# Side-chain changes in a minibinder against an Advenella Xcc1710-like protein

A phenylalanine on a loop marks one edge of this site on the Xcc1710-like domain-containing protein from Advenella. Beyond it lies a stretch of leucine, isoleucine and valine side chains, bordered by charged residues.

Target sequence: MQLQKVERSALNTVTRYGDSHIDVNDVRYENAICFKPEGPITTWPVRKVSDITTQLLELAAGVTARPSSALDFLDDNAPSSYDNAPDILLIGTGAKQVFISPQILAPLLKARIGIECMDSQAAARTYNVLMSEGRNVAVALMLNEDKGND

Starting minibinder, 65 residues: GDEEFRRFLRRAMRELDEFKRRARGLPEDLYVNALYQFSQYVYPYYRDGDPRYFDRFFDYLDRLQ

Predicted complex (target, then binder):
């Protein structure tokens, strides 16, 4: 069997995950981050799960909400579409898996985005596999340490 | 190890794709709830390596339809 050596990819790959850092393509980040296989590594301003809002999930998914009129809330069929929606958004919640309220998730679920919460090490590992298989995936990773206790 | 993990992930993604196909016709409120429930069934599968969680989920999905 011929072993194919994969040259360094332009795709964003988690190369190390530790208690206080996340390395993407060997670049160290000491804060929570979110990204897709292509594009920038974005700061994700989440220190604890209770910080997570729908808006921060939209940032993590790399989508923008369409502008809506004030009357959209009266229409059960009002569009909830996003541009650039991934098939799945992975949320790494730090050292342990924590579920996010369905009310916070609902707008993204309406856009048919799968959302999976897991500990951040599992999320990083999952992201790397899905990215390597060409899936349309986005990921947000919190650090293992709770640094929001100040 | 890694090969087993990759097999489980490929399985989970096939099941997500199947959910999206089978659930296309659900009313929006039911679709949103079912997709949320999919993640509640999938996490134990990831944790335990037991694909029977998907059988339970699709039994639930069939009852919605």
């Amino acid at each position: 069997m011929q072993l194919q050596k994969v040259e360094r990819s332009a795709l964003n790959t988690v190369t190390r995950y530790g208690d206080s850092h996340i390395d993407v393509n060997d670049v160290r980040y000491e804060n929570a981050i979110c990204f897709k296989p292509e594009g920038p590594i974005t700061t994700w301003p989440v220190r604890k799960v209770s910080d997570i809002t729908t808006q921060l999930l939209e940032l993590a998914a790399g989508v923008t909400a369409r502008p809506s009129s004030a009357l959209d809330f009266l229409d059960d069929n009002a569009p909830s579409s996003y541009d650039n929606a991934p098939d799945i958004l992975l949320i790494g919640t730090g050292a342990k898996q924590v579920f996010i309220s369905p009310q916070i998730l609902a707008p993204l679920l309406k856009a048919r985005i799968g959302i999976e919460c897991m500990d951040s090490q599992a999320a990083a590992r999952t992201y790397n596999v899905l990215m390597s298989e060409g899936r349309n995936v986005a990921v947000a990773l919190m650090l293992n340490e709770d640094k929001g206790n100040d | 190890g890694d090969e087993e993990f990759r097999r489980f992930l490929r399985r989970a993604m096939r099941e997500l794709d199947e959910f999206k196909r089978r659930a296309r016709g659900l009313p929006e409120d039911l679709y949103v709830n079912a997709l949320y429930q999919f993640s509640q069934y999938v996490y134990p599968y990831y944790r335990d390596g037991d694909p029977r969680y998907f059988d339970r989920f699709f039994d639930y999905l069939d009852r919605l339809q």

Every structure and binding outcome here comes from computation rather than experiment. The binder meets the target with its first two helices, and each variant is compared with the parent sequence, meaning the best design up to that point.

## 1. F5K

With F5K, the binder is predicted to bind the target less readily. In the parent sequence, F5 on helix 1 lies against target R125, T126 and V129, whereas the lysine variant has no reliably modelled binding position. Losing the ring probably hurts, and a positive charge near R125 may add to the cost.

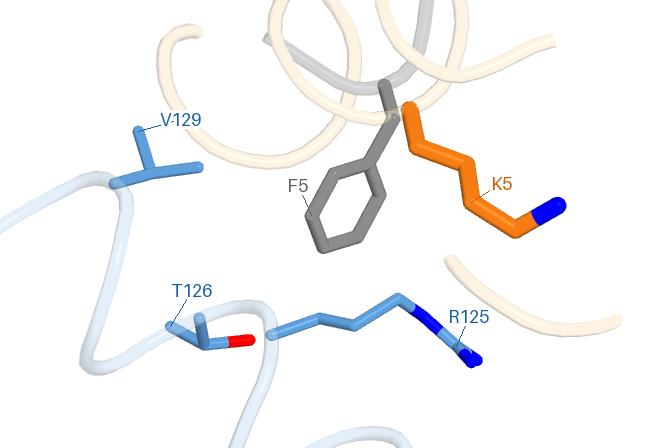
F5K beside target R125, T126 and V129, with the old side chain gray, the new one orange and target residues blue. Dashes in these pictures mark polar contacts in a single prediction; some don't hold up in repeat predictions, and the text doesn't count them.

## 2. R6K

Introduced into the parent sequence, R6K produces essentially no change in predicted binding. Both side chains reach from helix 1 to target V129. Lysine keeps the long carbon stem and positive charge, which may be all this position needs. R6 stays.

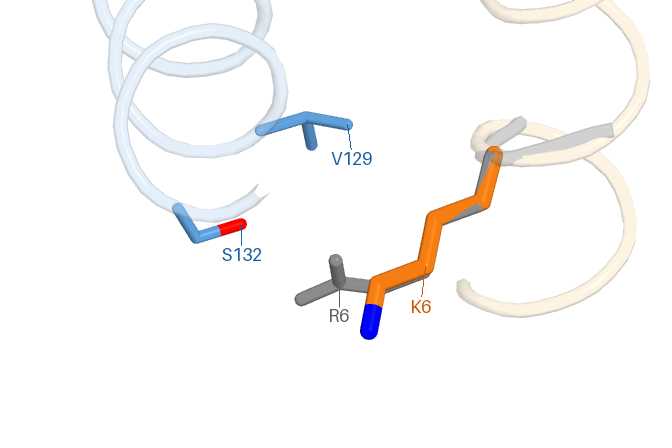
R6K with target V129 and S132.

## 3. A23Q

For mutant A23Q, computed binding is diminished. A23 on helix 1 has no lasting contact with the target, and the variant cannot be placed with confidence. The contacts do not explain this result.

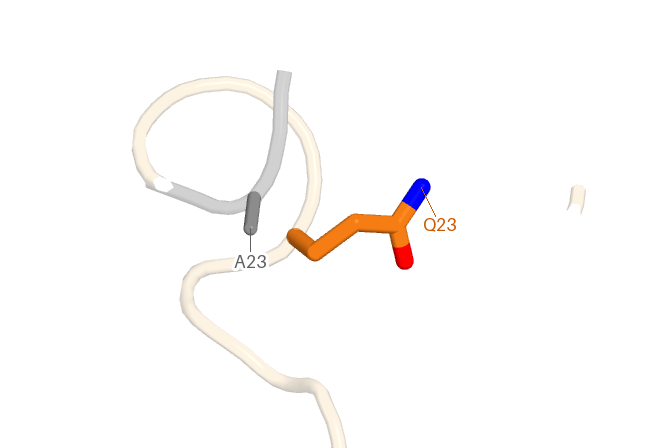
A23Q, with no target residue near enough to draw.

## 4. F5A

Against the parent sequence, F5A loses on predicted affinity. Alanine removes the ring that covers target R125, T126 and V129, and no dependable complex emerges. Since a neutral replacement also does worse, lost packing is the likeliest common cause for F5A and F5K.

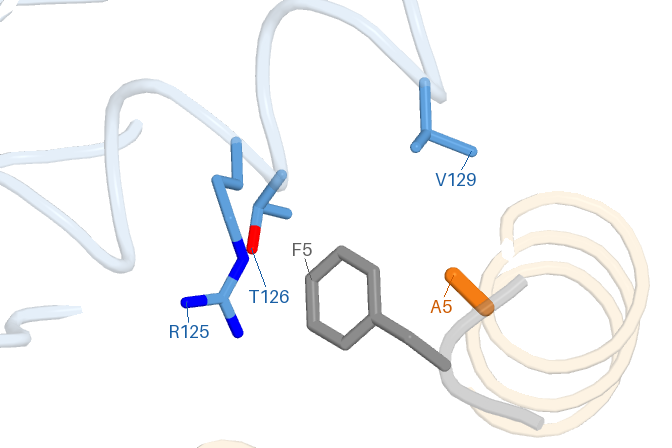
F5A with target R125, T126 and V129.

## 5. M13L

The M13L mutant is expected to bind less avidly than the parent sequence. M13 on helix 1 rests against target I88 on a strand and L130 on a helix; with leucine, the binding position is uncertain. Both residues are hydrophobic, so methionine's longer, unbranched shape may be what fits.

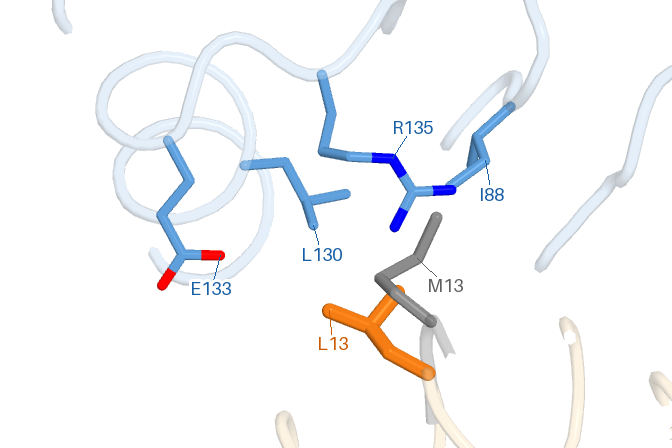
M13L with target I88, L130, E133 and R135.

## 6. D17G

Carrying D17G, the binder is modelled to bind less readily. D17 on helix 1 forms a salt bridge with target R135, and the variant has no convincing placement. Glycine cannot make that charge pair and also tends to loosen helices, so either effect could contribute.

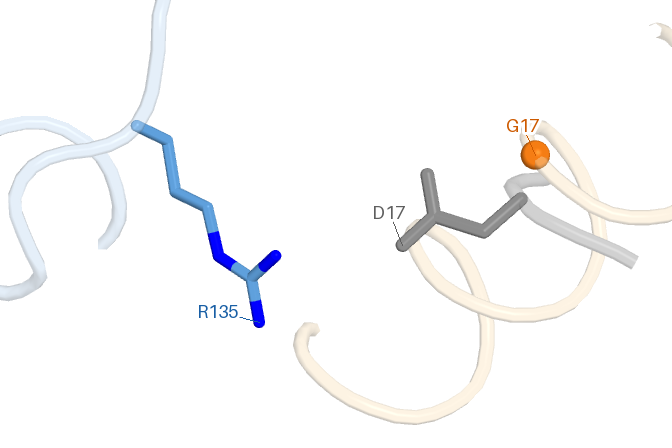
D17G with target R135.

## 7. Y31F

In the parent sequence, Y31F produces a gain in predicted binding. Y31 on helix 2 both leans on target R112 and hydrogen-bonds to it, while phenylalanine keeps only the packing. A hydroxyl gives up water to enter an interface, and this bond may not repay that cost. Y31F is carried forward.

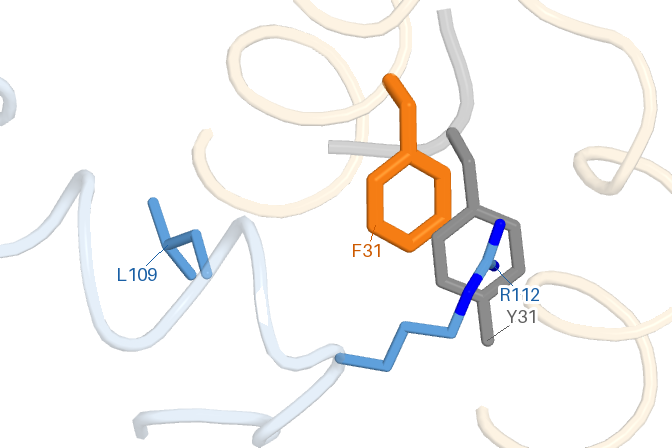
Y31F with target L109 and R112.

## 8. L16Y

For mutant L16Y, predicted binding is greatly enhanced. L16 on helix 1 only grazes target D87 and I88. Tyrosine settles against D87, I88 and G114 and hydrogen-bonds to the backbone of D87 and G114, so it plausibly fills spare room while satisfying its hydroxyl.

Nearby, binder K20 trades its hydrogen bonds to the backbone of target D87 and R112 for a salt bridge with D87. Binder D17 ends up near the like charge of D87, and binder Y46 leaves target A122, but these costs appear to be outweighed. L16Y joins Y31F in the parent sequence.

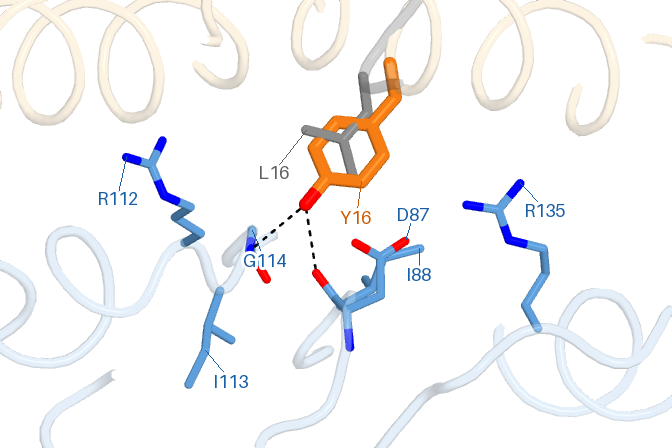
L16Y with target D87, I88, R112, I113, G114 and R135.

## 9. L35H

Compared with the parent sequence, L35H loses on computed affinity. L35 on helix 2 touches target L109, R112 and G114; histidine swaps R112 for I115, and binder V32 picks up target A106. However, binder Y16 loses its bond to the target D87 backbone and its contact with I88. The polar ring may suit this greasy spot poorly and disturb the tyrosine.

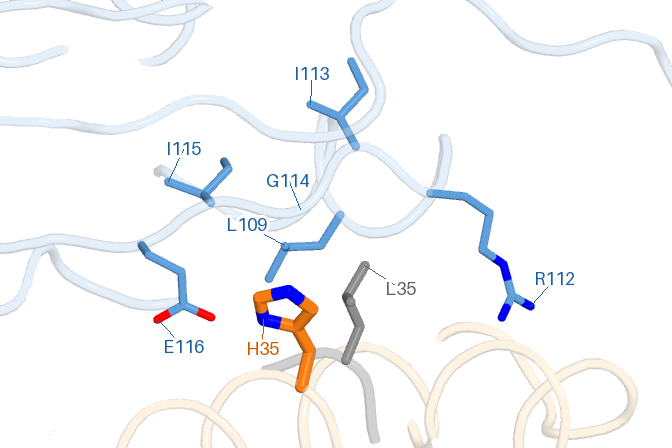
L35H with target L109, R112, I113, G114, I115 and E116.

## 10. L9Q

The L9Q mutant is predicted to bind far less avidly than the parent sequence. L9 on helix 1 sits against target T126 and V129, and the variant yields no trustworthy arrangement. Glutamine's amide probably finds too few polar partners in this largely nonpolar patch.

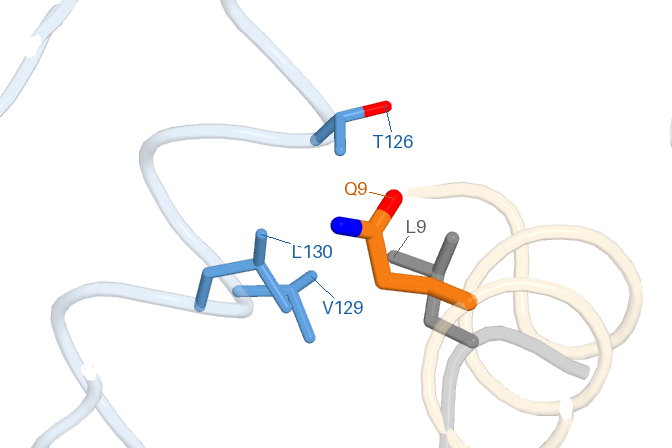
L9Q laid onto the earlier design's pose, with target T126, V129 and L130.

## 11. G1E

With G1E, the binder is expected to bind less readily. This residue sits in the loop at the binder's N terminus and only brushes target R125, before and after. No salt bridge appears despite the opposite charges, and the contacts leave the loss unexplained.

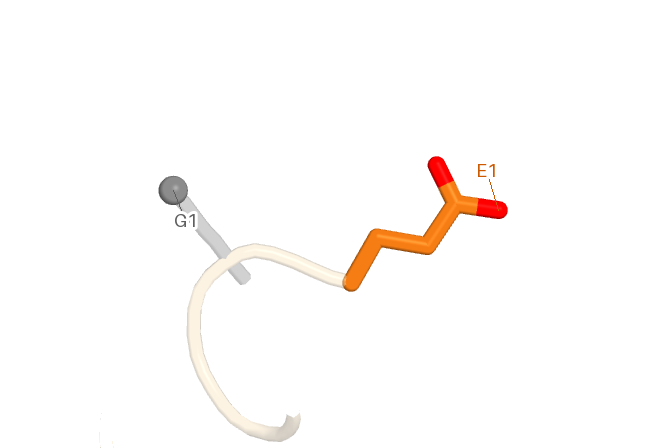
G1E, with the old binder laid onto the new pose and no target residue near enough to draw.

## 12. K20L

Introduced into the parent sequence, K20L produces a large loss in modelled binding. K20 on helix 1 pairs with target D87, though it also lies near the positive R135. Leucine holds no steady contact, and binder Y16 loses its backbone hydrogen bonds and its packing against target G114. The salt bridge may therefore also help seat the tyrosine one helical turn away.

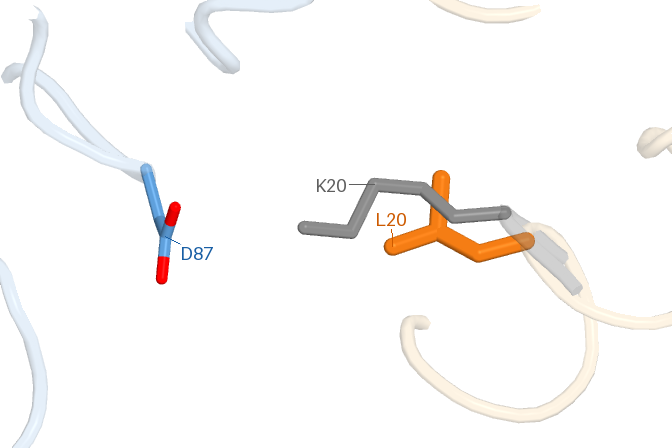
K20L with target D87.

## 13. V32D

For mutant V32D, computed binding is sharply diminished. Aspartate on helix 2 meets target L109 and K110 just as valine does, without forming a salt bridge to the lysine. An unpaired charge against leucine is the likely penalty. Farther away, binder R6 loses a hydrogen bond to target S132, and binder R10 stops packing against target E133.

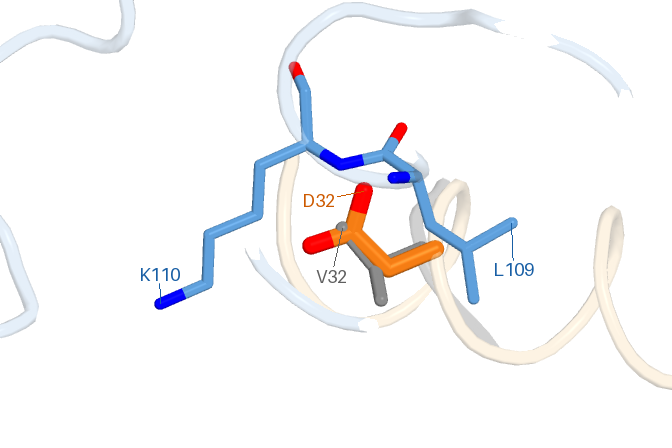
V32D with target L109 and K110.

## 14. F38V

Against the parent sequence, F38V loses heavily on predicted affinity. Either residue on helix 2 hardly reaches target E116, so the effect looks indirect. Binder Y16 loses target I88 and its bond to the D87 backbone, while binder D17 moves away from D87. New contacts from binder D2, V32 and S39 to target R125, A106 and I115, respectively, do not compensate. The ring may brace the binder's own helices.

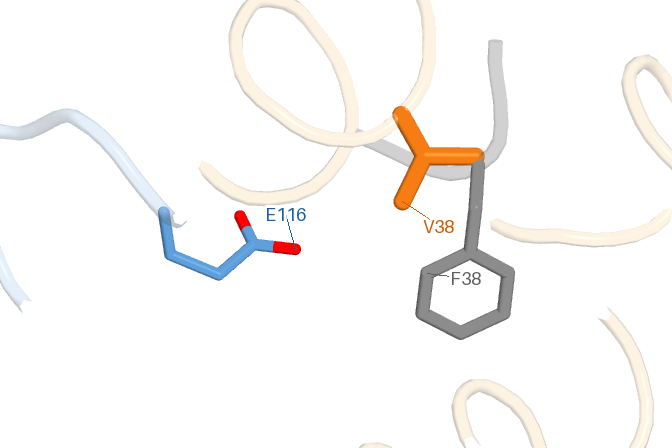
F38V with target E116.

## 15. R6E

The R6E mutant is expected to bind less avidly than the parent sequence. In the current parent, R6 touches target V129, hydrogen-bonds to S132 and forms a salt bridge with E133. Glutamate keeps only V129. Binder F5 and R10 also lose packing against target V129 and E133, respectively, although binder D2 pairs with target R125. Together with the tolerated R6K, this suggests that positive charge suits the area around E133.

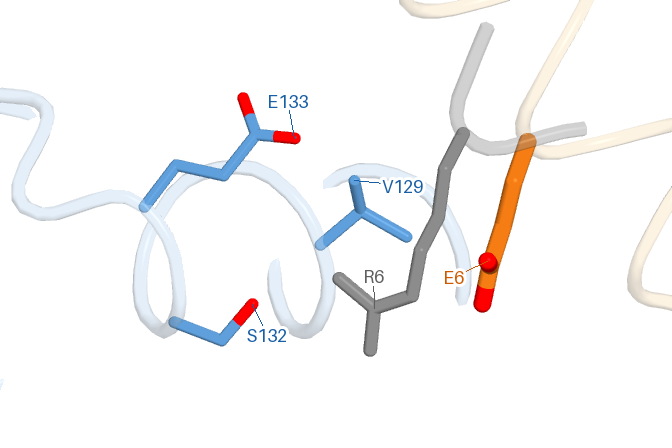
R6E with target V129, S132 and E133.

## 16. L9V

Carrying L9V, the binder is predicted to bind more readily. Valine keeps target T126 and V129 and adds L130, perhaps because the shorter side chain lets the surfaces fit more closely. Read alongside L9Q, this points to a compact, nonpolar residue here. L9V is carried forward.

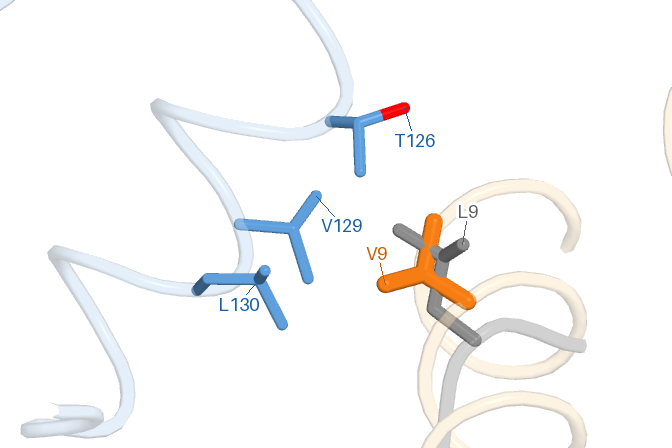
L9V with target T126, V129 and L130.

## 17. S39D

Placed in the parent sequence, S39D produces about the same computed binding. S39 on helix 2 skims target F99, I115 and E116; aspartate presses against them and hydrogen-bonds to the C117 backbone. The cost of bringing a negative charge beside E116 may cancel those gains. S39 stays.

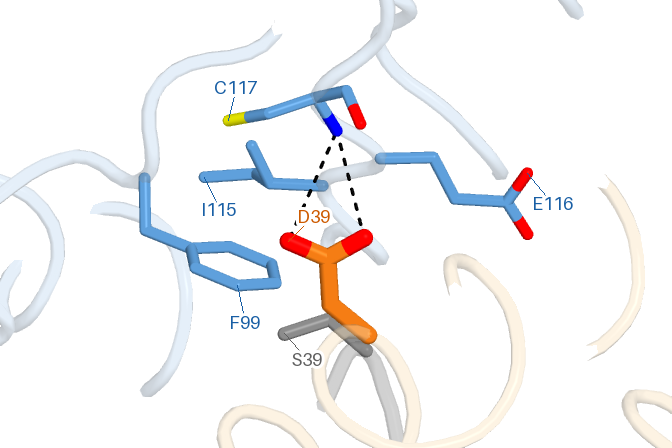
S39D with target F99, I115, E116 and C117.

## 18. F31G

For mutant F31G, modelled binding is diminished. Glycine loses the packing against target R112, and a hydrogen bond from binder K20 to the R112 backbone does not make up for it. Taken with Y31F, the ring seems to be the useful part, though glycine may also weaken helix 2.

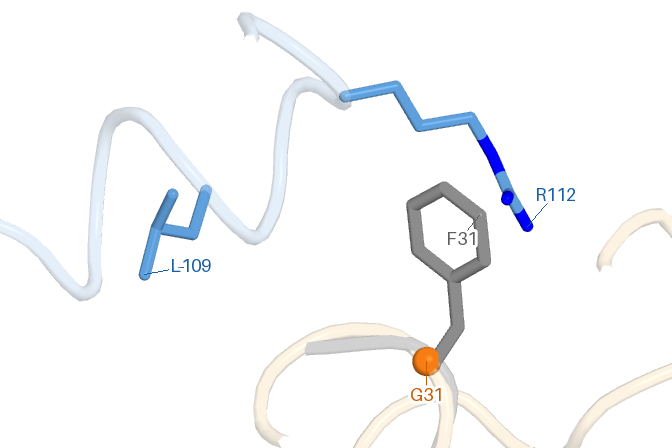
F31G with target L109 and R112.

## 19. V42H

Against the parent sequence, V42H loses by a wide margin on predicted affinity. Histidine on helix 2 keeps valine's contact with target E116 and adds a hydrogen bond to it, while binder Y36 gains the target I100 backbone and S101. But binder L35 loses target R112 and G114, and binder Y43 loses target Q97. The bulkier ring may shift the helix out of its better fit.

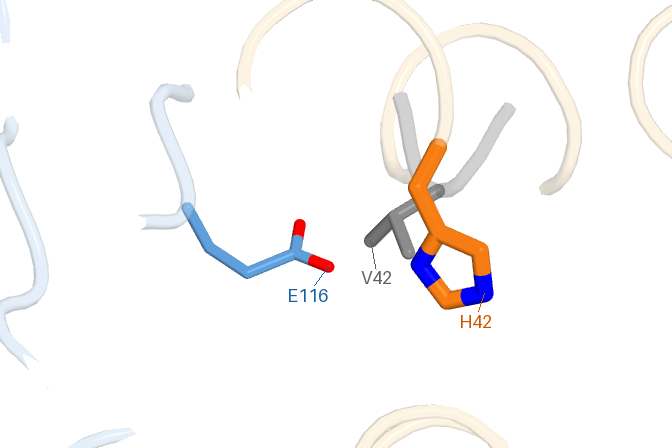
V42H with target E116.

## What the predictions favor

The top-ranked design is L9V+L16Y+Y31F, with far better predicted binding than the start and a confidently modelled interface.

Final sequence: GDEEFRRFVRRAMREYDEFKRRARGLPEDLFVNALYQFSQYVYPYYRDGDPRYFDRFFDYLDRLQ

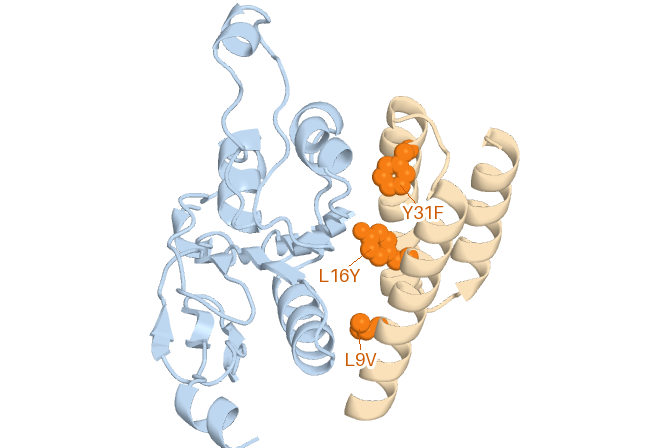
The whole final complex, with the target pale blue, the binder pale orange and side chains that differ from the start as orange spheres.

On binder helix 1, the predictions favor nonpolar side chains of particular shapes against target T126, V129, L130 and I88: phenylalanine at 5, compact valine at 9 and flexible methionine at 13. Tyrosine at 16 adds packing and hydrogen bonds to the target backbone at D87 and G114. Around these, charges should complement the target, with positive residues at 6 and 20 near E133 and D87, and aspartate at 17 facing R135.

On helix 2, they favor phenylalanine at 31 against target R112, aliphatic residues at 32 and 35 over target L109, and valine over histidine at 42. Binder A23 and F38 are worth keeping despite little direct contact. Binder R10, Y36, Q40, Y43 and Y46 also touch the target, but no variant tests them.

The predictions disfavor polar or charged groups at the nonpolar contacts, glycine in place of contacting helix residues, and glutamate at binder positions 1 and 6. An added hydrogen bond is not enough on its own, so judge it by what happens to the packing around it.